# Minibinder variants against a Sphingomonas TonB C-terminal domain-containing protein

The target is a TonB C-terminal domain-containing protein from Sphingomonas.

Target sequence: MMALALQAAAVAPDVGPPRDWSALAPLPFTTQPDYPASLSSFVEDEVKAGHCVPPKRVDGLSQVDISLAVLIVPGGSVKRIVPQAIDCPTVEQYSAGLILKMSRDNIKASPATDTWYRTSMTFTWGK

Starting binder: QELSFEELEKLFIEFIEEVLKSNGIEIESEEDKKEIYKILRKLFADLIKDEEDPEEFVIQFLSQFSR

Co-folded model of the target and the binder:
Amino acid sequence: MMALALQAAAVAPDVGPPRDWSALAPLPFTTQPDYPASLSSFVEDEVKAGHCVPPKRVDGLSQVDISLAVLIVPGGSVKRIVPQAIDCPTVEQYSAGLILKMSRDNIKASPATDTWYRTSMTFTWGK
Amino acid sequence: QELSFEELEKLFIEFIEEVLKSNGIEIESEEDKKEIYKILRKLFADLIKDEEDPEEFVIQFLSQFSR
């Protein structure tokens, strides 16, 4: 058990979201984001390049789902976004960037303390 | 500290490369490097499209992982 000398305080990692995201409240958007099909083209490219696990098939279309945990500070600003690890690192960061864009001036929550919320994105493409 | 589009793009690409490395994805050929850079430039362009303040967006995005 050699890890007992761990200096976590010296590295000061930030607090991450809870492990169980099912208990997180949905991120309350002022205006629900519209997810146009054009947002899926990057995800399709990553799958074709072999950087992502194979997508699932839903109603004859390829589909990738991802959940994201979003930390909101009092006043409604986003402090941190943590994408679900779905074995697609570039898609995970893309999703975080999209949620950041969609959340700017668009969150109607103003929690008393820094509070984690959950949201999700679905990318669909194909015939 | 004002950064140009090209400087912001470079910071973004370097960040994504570190994410790939930390997830065990190694790009070994020059052809694959050229292709991944093309993909990353497209990703960057899509993310900052119509952003009012691209520098603020990139700084906020990168701060998710560096504090």
């Amino acid at each position: 058990m050699m890890a007992l000398a761990l200096q976590a305080a010296a590295v000061a990692p930030d607090v991450g979201p809870p492990r169980d995201w099912s208990a997180l409240a949905p991120l309350p958007f002022t205006t629900q984001p519209d997810y146009p099909a054009s947002l899926s083209s990057f995800v399709e490219d990553e799958v074709k390049a072999g950087h992502c696990v194979p997508p699932k098939r839903v109603d004859g279309l390829s589909q990738v789902d991802i959940s994201l945990a979003v930390l909101i500070v009092p006043g409604g600003s986003v402090k941190r976004i943590v994408p679900q690890a779905i074995d697609c690192p570039t898609v995970e960061q893309y999703s975080a960037g999209l949620i950041l864009k969609m959340s700017r001036d668009n969150i109607k929550a103003s929690p008393a303390t820094d509070t984690w919320y959950r949201t999700s994105m679905t990318f669909t493409w194909g015939k | 500290q004002e950064l140009s589009f090209e400087e912001l793009e470079k910071l973004f690409i370097e960040f994504i490369e570190e994410v790939l490395k930390s997830n065990g994805i190694e790009i070994e050929s020059e052809e694959d490097k050229k292709e991944i850079y093309k993909i990353l430039r497209k990703l960057f362009a899509d993310l900052i499209k119509d952003e009012e303040d691209p520098e603020e967006f990139v700084i906020q995005f990168l701060s998710q992982f560096s504090r």

All structures and outcomes here come from computational prediction rather than measurement, so real binding may differ.

## The binder's loop and tail

So here's the deal with the K49D variant: it is predicted to bind the target about as well as the starting design. Binder K49, in the loop after helix 2, makes a backbone hydrogen bond to target K101, whereas D49 only grazes that lysine. An acid beside a lysine looks attractive on paper, but no salt bridge forms. The starting design remains the incumbent, meaning the best design so far.

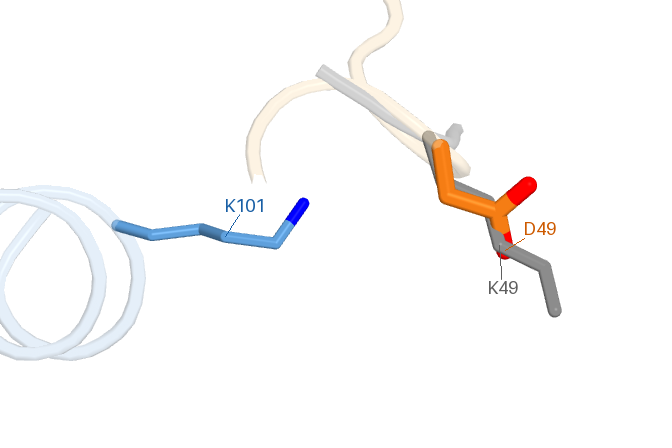
K49D beside target K101, with the old side chain in gray, the new one in orange and target residues in blue. Throughout, dashed lines are the polar contacts of just the one model drawn; the text goes by what most predictions agree on, which may be fewer bonds.

My note on R67Y reads: probably a neutral change. This is the last residue of the binder's tail, and neither arginine nor tyrosine keeps a steady contact with the target here, so the new ring gains no surface to lie against. Elsewhere, binder L47 loses its packing on target L98, at no apparent cost. The incumbent stays.

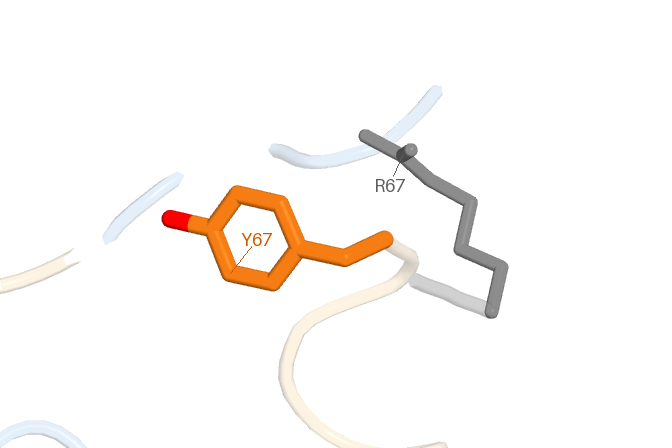
R67Y, with the old binder laid onto the new pose and no target residue near enough to draw.

The predicted affinity class for K49R is improved. The contacts don't explain why: R49 only brushes target K101 where the lysine made a backbone hydrogen bond, and binder E51 loses its salt bridge to K101 too. Arginine keeps the positive charge, but with aspartate tolerated at the same spot, I wouldn't infer a need for that charge. K49R is carried forward in the new incumbent.

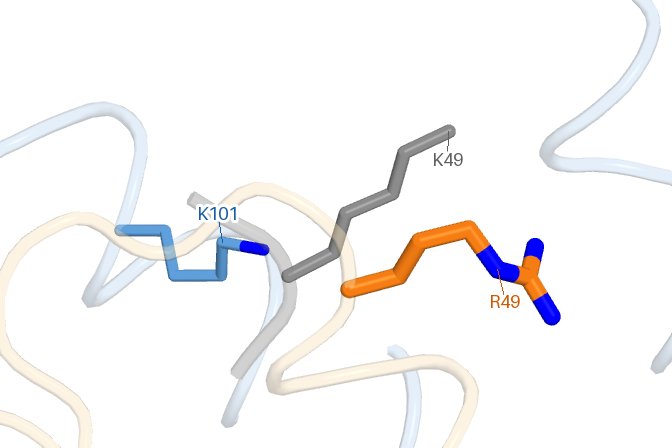
K49R, shown with target K101.

## Helix 3 and the surface beneath it

Given F61L and R67K together, predicted binding to the target drops. Binder F61, on helix 3, lies across target A96, G97 and L100, while the smaller L61 hardly reaches L100. In the tail, R67 has a salt bridge to target D14 in this incumbent, and K67 finds no lasting partner. The binder also shifts on the target.

Alanine and glycine leave a low spot on a helix surface that a broad ring can cover, so losing the ring is a plausible cause. The two changes come together, though, and neither can be blamed alone. Both are dropped.

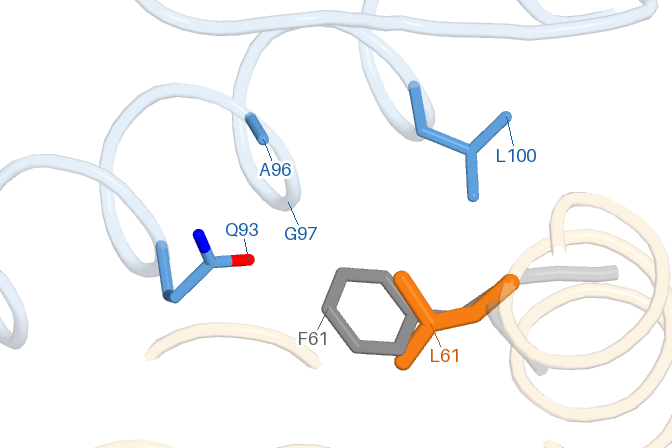
F61L, shown with target Q93, A96, G97 and L100.

According to the prediction, Q64A makes the binder worse at holding the target. Binder Q64, near the end of helix 3, rests against target R80 and hydrogen bonds to the backbone of I81, both on a strand. With alanine, the complex cannot be placed with confidence, so there are no new contacts to trust. The glutamine may help position this particular incumbent, and it stays.

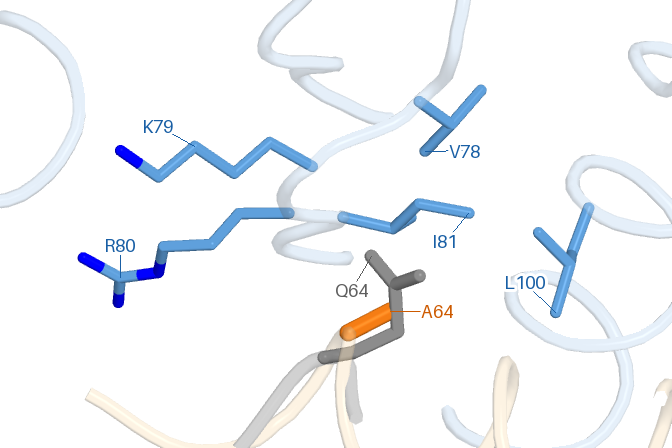
Q64A, shown with target V78, K79, R80, I81 and L100.

## Helices 1 and 2 against the target helix

Here's the deal with the I16N variant: it is predicted to bind the target far better. Binder I16, on helix 1, packs against target Q93, and N16 hydrogen bonds to it instead. Nearby, binder L20 gains packing on target T90.

Isoleucine can touch a glutamine but cannot satisfy its amide, whereas asparagine offers both a donor and an acceptor. Giving Q93 a polar partner probably accounts for much of the gain, perhaps helped by the closer fit of L20. I16N joins K49R in the incumbent.

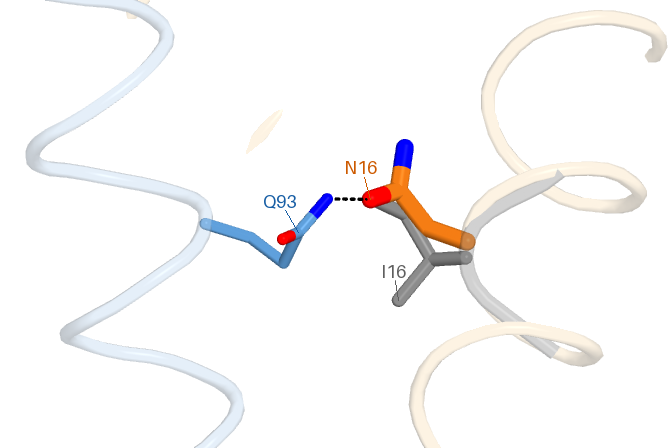
I16N, shown with target Q93.

The note on L47E reads: probably a worse binder. Binder L47, at the end of helix 2, packs on target Y94, G97 and L98, and its backbone hydrogen bonds to K101. E47 holds none of these, and the binder moves. In the new position, binder K38 packs on target F42 and forms a salt bridge with target E46, while binder I39 meets target Y94. Helix 1 meanwhile loses the N16 hydrogen bond and V19 packing at target Q93, along with L20's packing on target P89.

The likely problem is that a carboxylate is costly to bury on a nonpolar patch, and the replacement contacts don't compensate. The leucine stays.

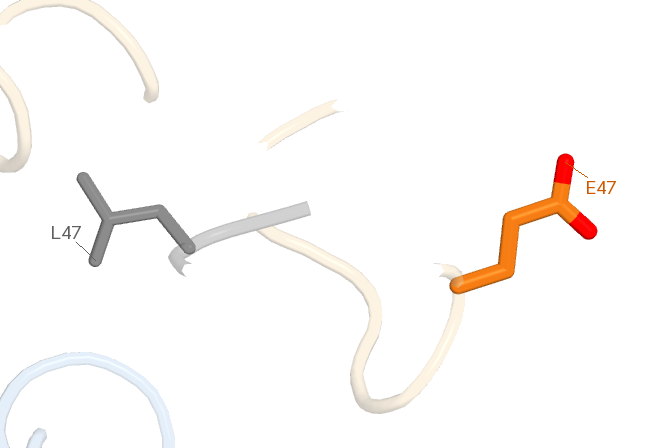
L47E, with the old binder laid onto the new pose and no target residue within drawing range.

For L43M, the predicted affinity class is improved. Binder L43, one turn earlier on helix 2, packs on target F42 and Y94. M43 keeps both and extends to T90 and Q93. Binder I39 also trades contact with target H51 for packing on target E46.

Methionine is still hydrophobic, but it is longer, unbranched and flexible, which seems to let it fill more of the space beside those aromatic rings. L43M goes into the incumbent.

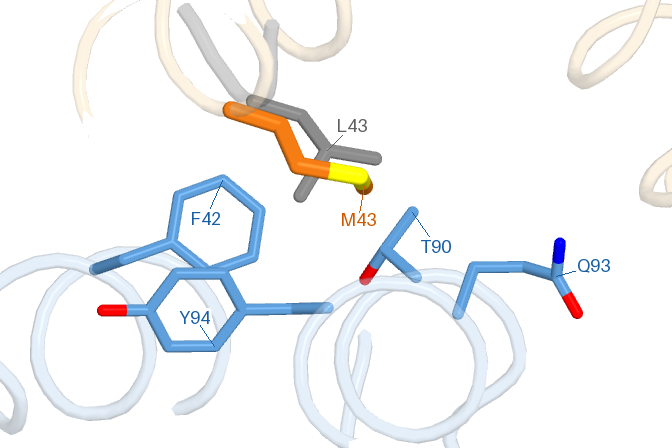
L43M, shown with target F42, T90, Q93 and Y94.

## Helix 3 and the tail

With F61Y, modelled binding stays level. Binder F61 packs on target G97 and L100 in this incumbent. Y61 does the same and adds hydrogen bonds to target Q93, including its backbone, while binder N16 gains packing on Q93.

Extra hydrogen bonds need not be a net gain, since a hydroxyl gives up bonds to water to make them. The ring that both residues share may be what counts here. The incumbent keeps phenylalanine.

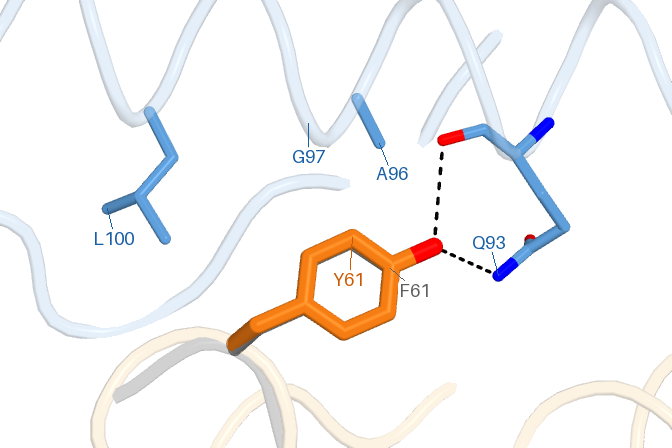
F61Y, shown with target Q93, A96, G97 and L100.

The prediction has R67Q making the binder no better or worse at holding the target. By now binder R67 only skims target D14, and Q67 has no stable contact. Along with the tyrosine result, this suggests that the end of the tail contributes little, whatever its charge. The change is not kept.

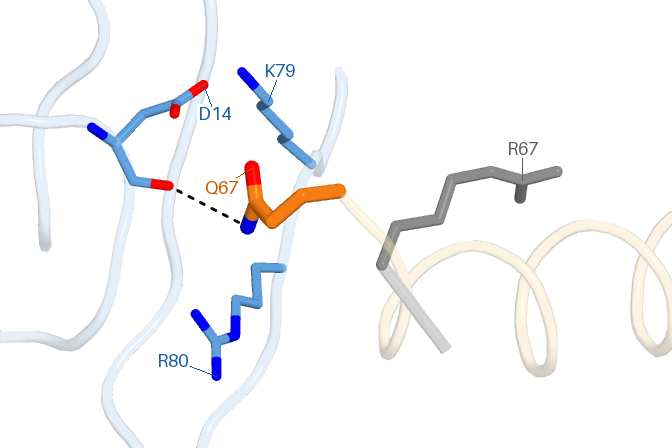
R67Q, shown with target D14, K79 and R80.

The deal with the F65N variant is that it is expected to bind about the same. Binder F65, at the end of helix 3, makes only glancing contact with target I81, Q93 and A96, while N65 packs against target R80. A large hydrophobic residue that is never well seated probably has little to lose when replaced by a small polar one. The incumbent is unchanged.

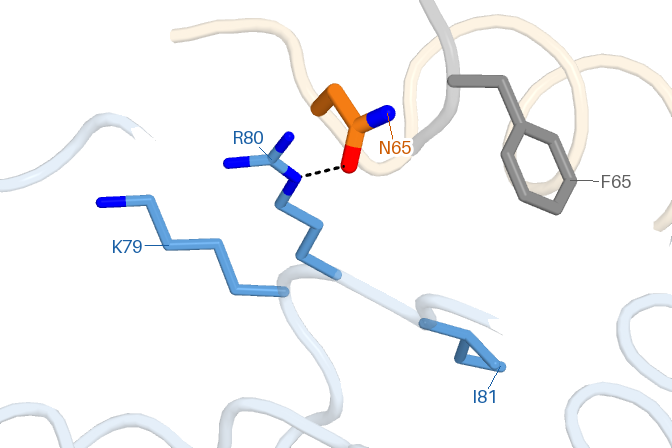
F65N, with the old binder laid onto the new pose, shown with target K79, R80 and I81.

Q64A comes up again, now alongside N16 and M43, and the note reads: probably a neutral change. Binder Q64 packs on target R80 and I81. A64 still packs on R80, and its backbone hydrogen bonds to the backbone of I81, which requires no long side chain.

The same change was harmful earlier. One reading is that the improved contacts on helices 1 and 2 now hold the binder in place without help from the glutamine. A result on one background needn't transfer to another. The incumbent retains Q64.

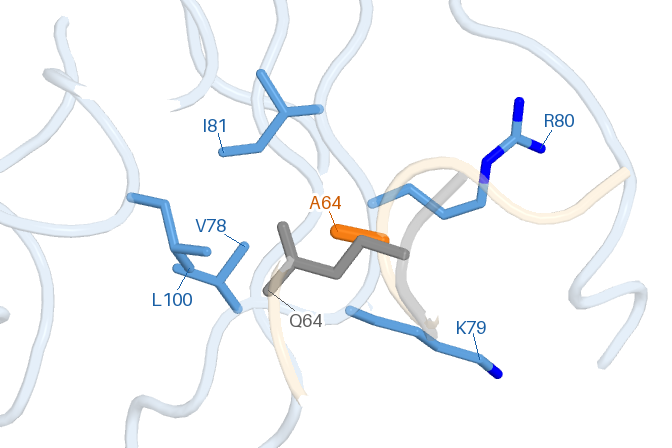
Q64A on the later incumbent, shown with target V78, K79, R80, I81 and L100.

## Around target P89 and Y94

The predicted affinity class for L20A is severely compromised. Binder L20, on helix 1, packs on target P89 and T90, and A20 has no steady contact at all. Its neighbours come away too: binder V19 leaves target Q93, and binder N23 and I25 leave P89.

A proline ring offers a nonpolar surface that leucine can reach and a lone methyl group apparently cannot. The spread of the losses suggests that L20 seats this whole end of the binder, and it stays.

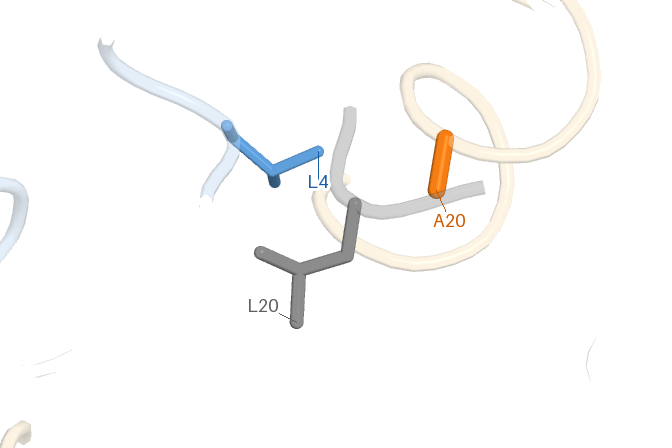
L20A, with the old binder laid onto the new pose, shown with target L4.

Given L20M and D46E together, computed binding stays level. Binder M20 covers target P89 and T90 just as leucine does, which fits a need for hydrophobic bulk more than for one exact shape. On helix 2, binder D46 lightly touches target F42, Y94 and K101, and E46 is just as marginal against target S41, Y94 and K101. The longer acid forms no salt bridge. Neither change is carried forward.

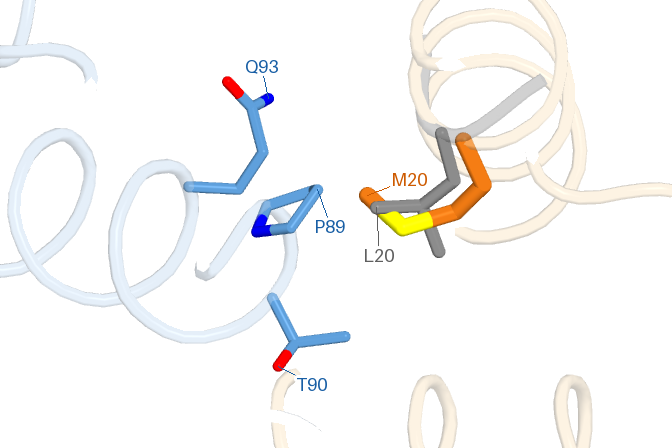
L20M, shown with target P89, T90 and Q93.

According to the prediction, N23K and I25V together make the binder better at holding the target. Binder N23, at the end of helix 1, packs on target P89. K23 keeps that contact, adds packing on target Q93 and forms a salt bridge with target E92. In the following loop, V25 packs on P89 as isoleucine does, and farther away binder F61 regains target A96.

Lysine suits this spot because its hydrocarbon stem can lie along the surface while its charged tip reaches the acid. That is an appealing explanation, but neither change is tested alone, so the credit belongs to the pair. Both enter the incumbent.

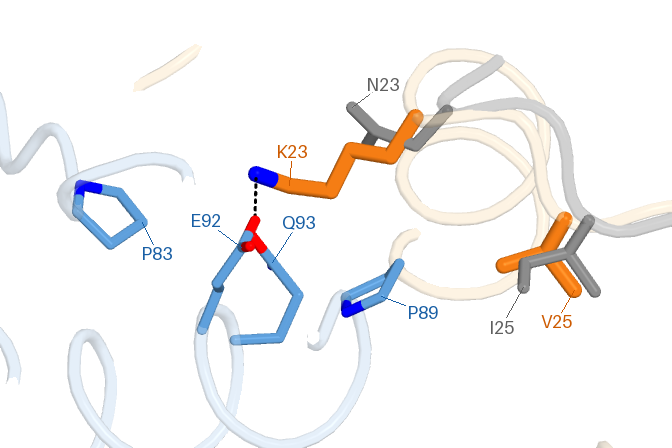
N23K and I25V, shown with target P83, P89, E92 and Q93.

And here's the deal with the D46A variant: it is predicted to bind about the same. Binder D46 again only grazes target F42, Y94 and K101, and A46 merely brushes Y94. Binder I39 picks up packing on target H51. The acid seems dispensable at this edge of the interface, but removing it brings no gain, so the incumbent stands.

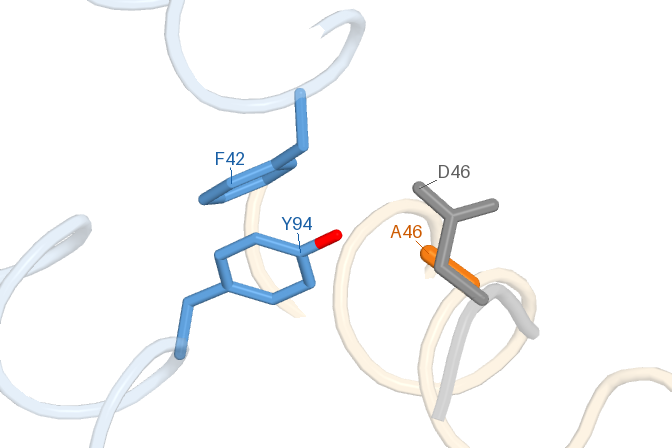
D46A, shown with target F42 and Y94.

## The complete interface

The best design overall carries I16N, N23K, I25V, L43M and K49R. It is predicted to bind far better than the starting design, and its interface is modelled with confidence.

Final binder: QELSFEELEKLFIEFNEEVLKSKGVEIESEEDKKEIYKILRKMFADLIRDEEDPEEFVIQFLSQFSR

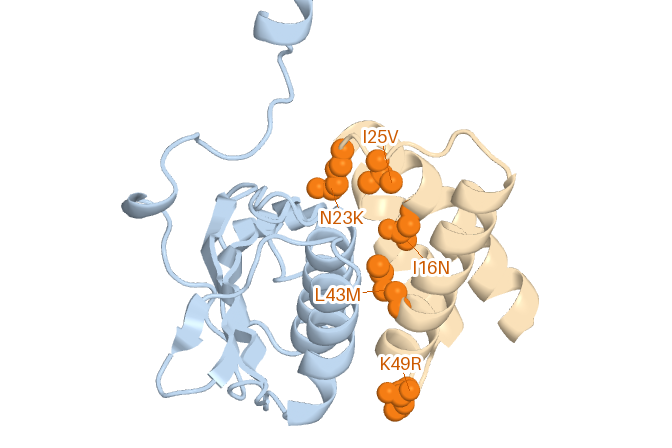
The whole final complex, with the target in pale blue, the binder in pale orange and side chains that differ from the start as orange spheres.

## What this target wants from a binder

The predictions favor hydrophobic coverage of the target helix running from P89 to K101, together with neighbouring target F42. Binder position 20 needs a sizeable nonpolar residue over target P89 and T90, with leucine favored and methionine apparently tolerated. Position 43 does better with methionine than leucine against target F42 and Y94, and position 47 suits leucine over target Y94, G97 and L98. At position 61, either phenylalanine or tyrosine covers target G97 and L100.

Around that core, the predictions favor matched polar partners: asparagine at binder position 16 for target Q93, and lysine at 23 for target E92, the latter supported only together with valine at 25. Arginine is preferred at 49 for unclear reasons. Binder positions 46, 65 and 67 look permissive, while glutamine is the safer choice at 64 because alanine's effect depends on the background.

The predictions argue against shrinking binder position 20 to alanine, putting an acid at 47 and, less certainly, giving up the aromatic ring at 61.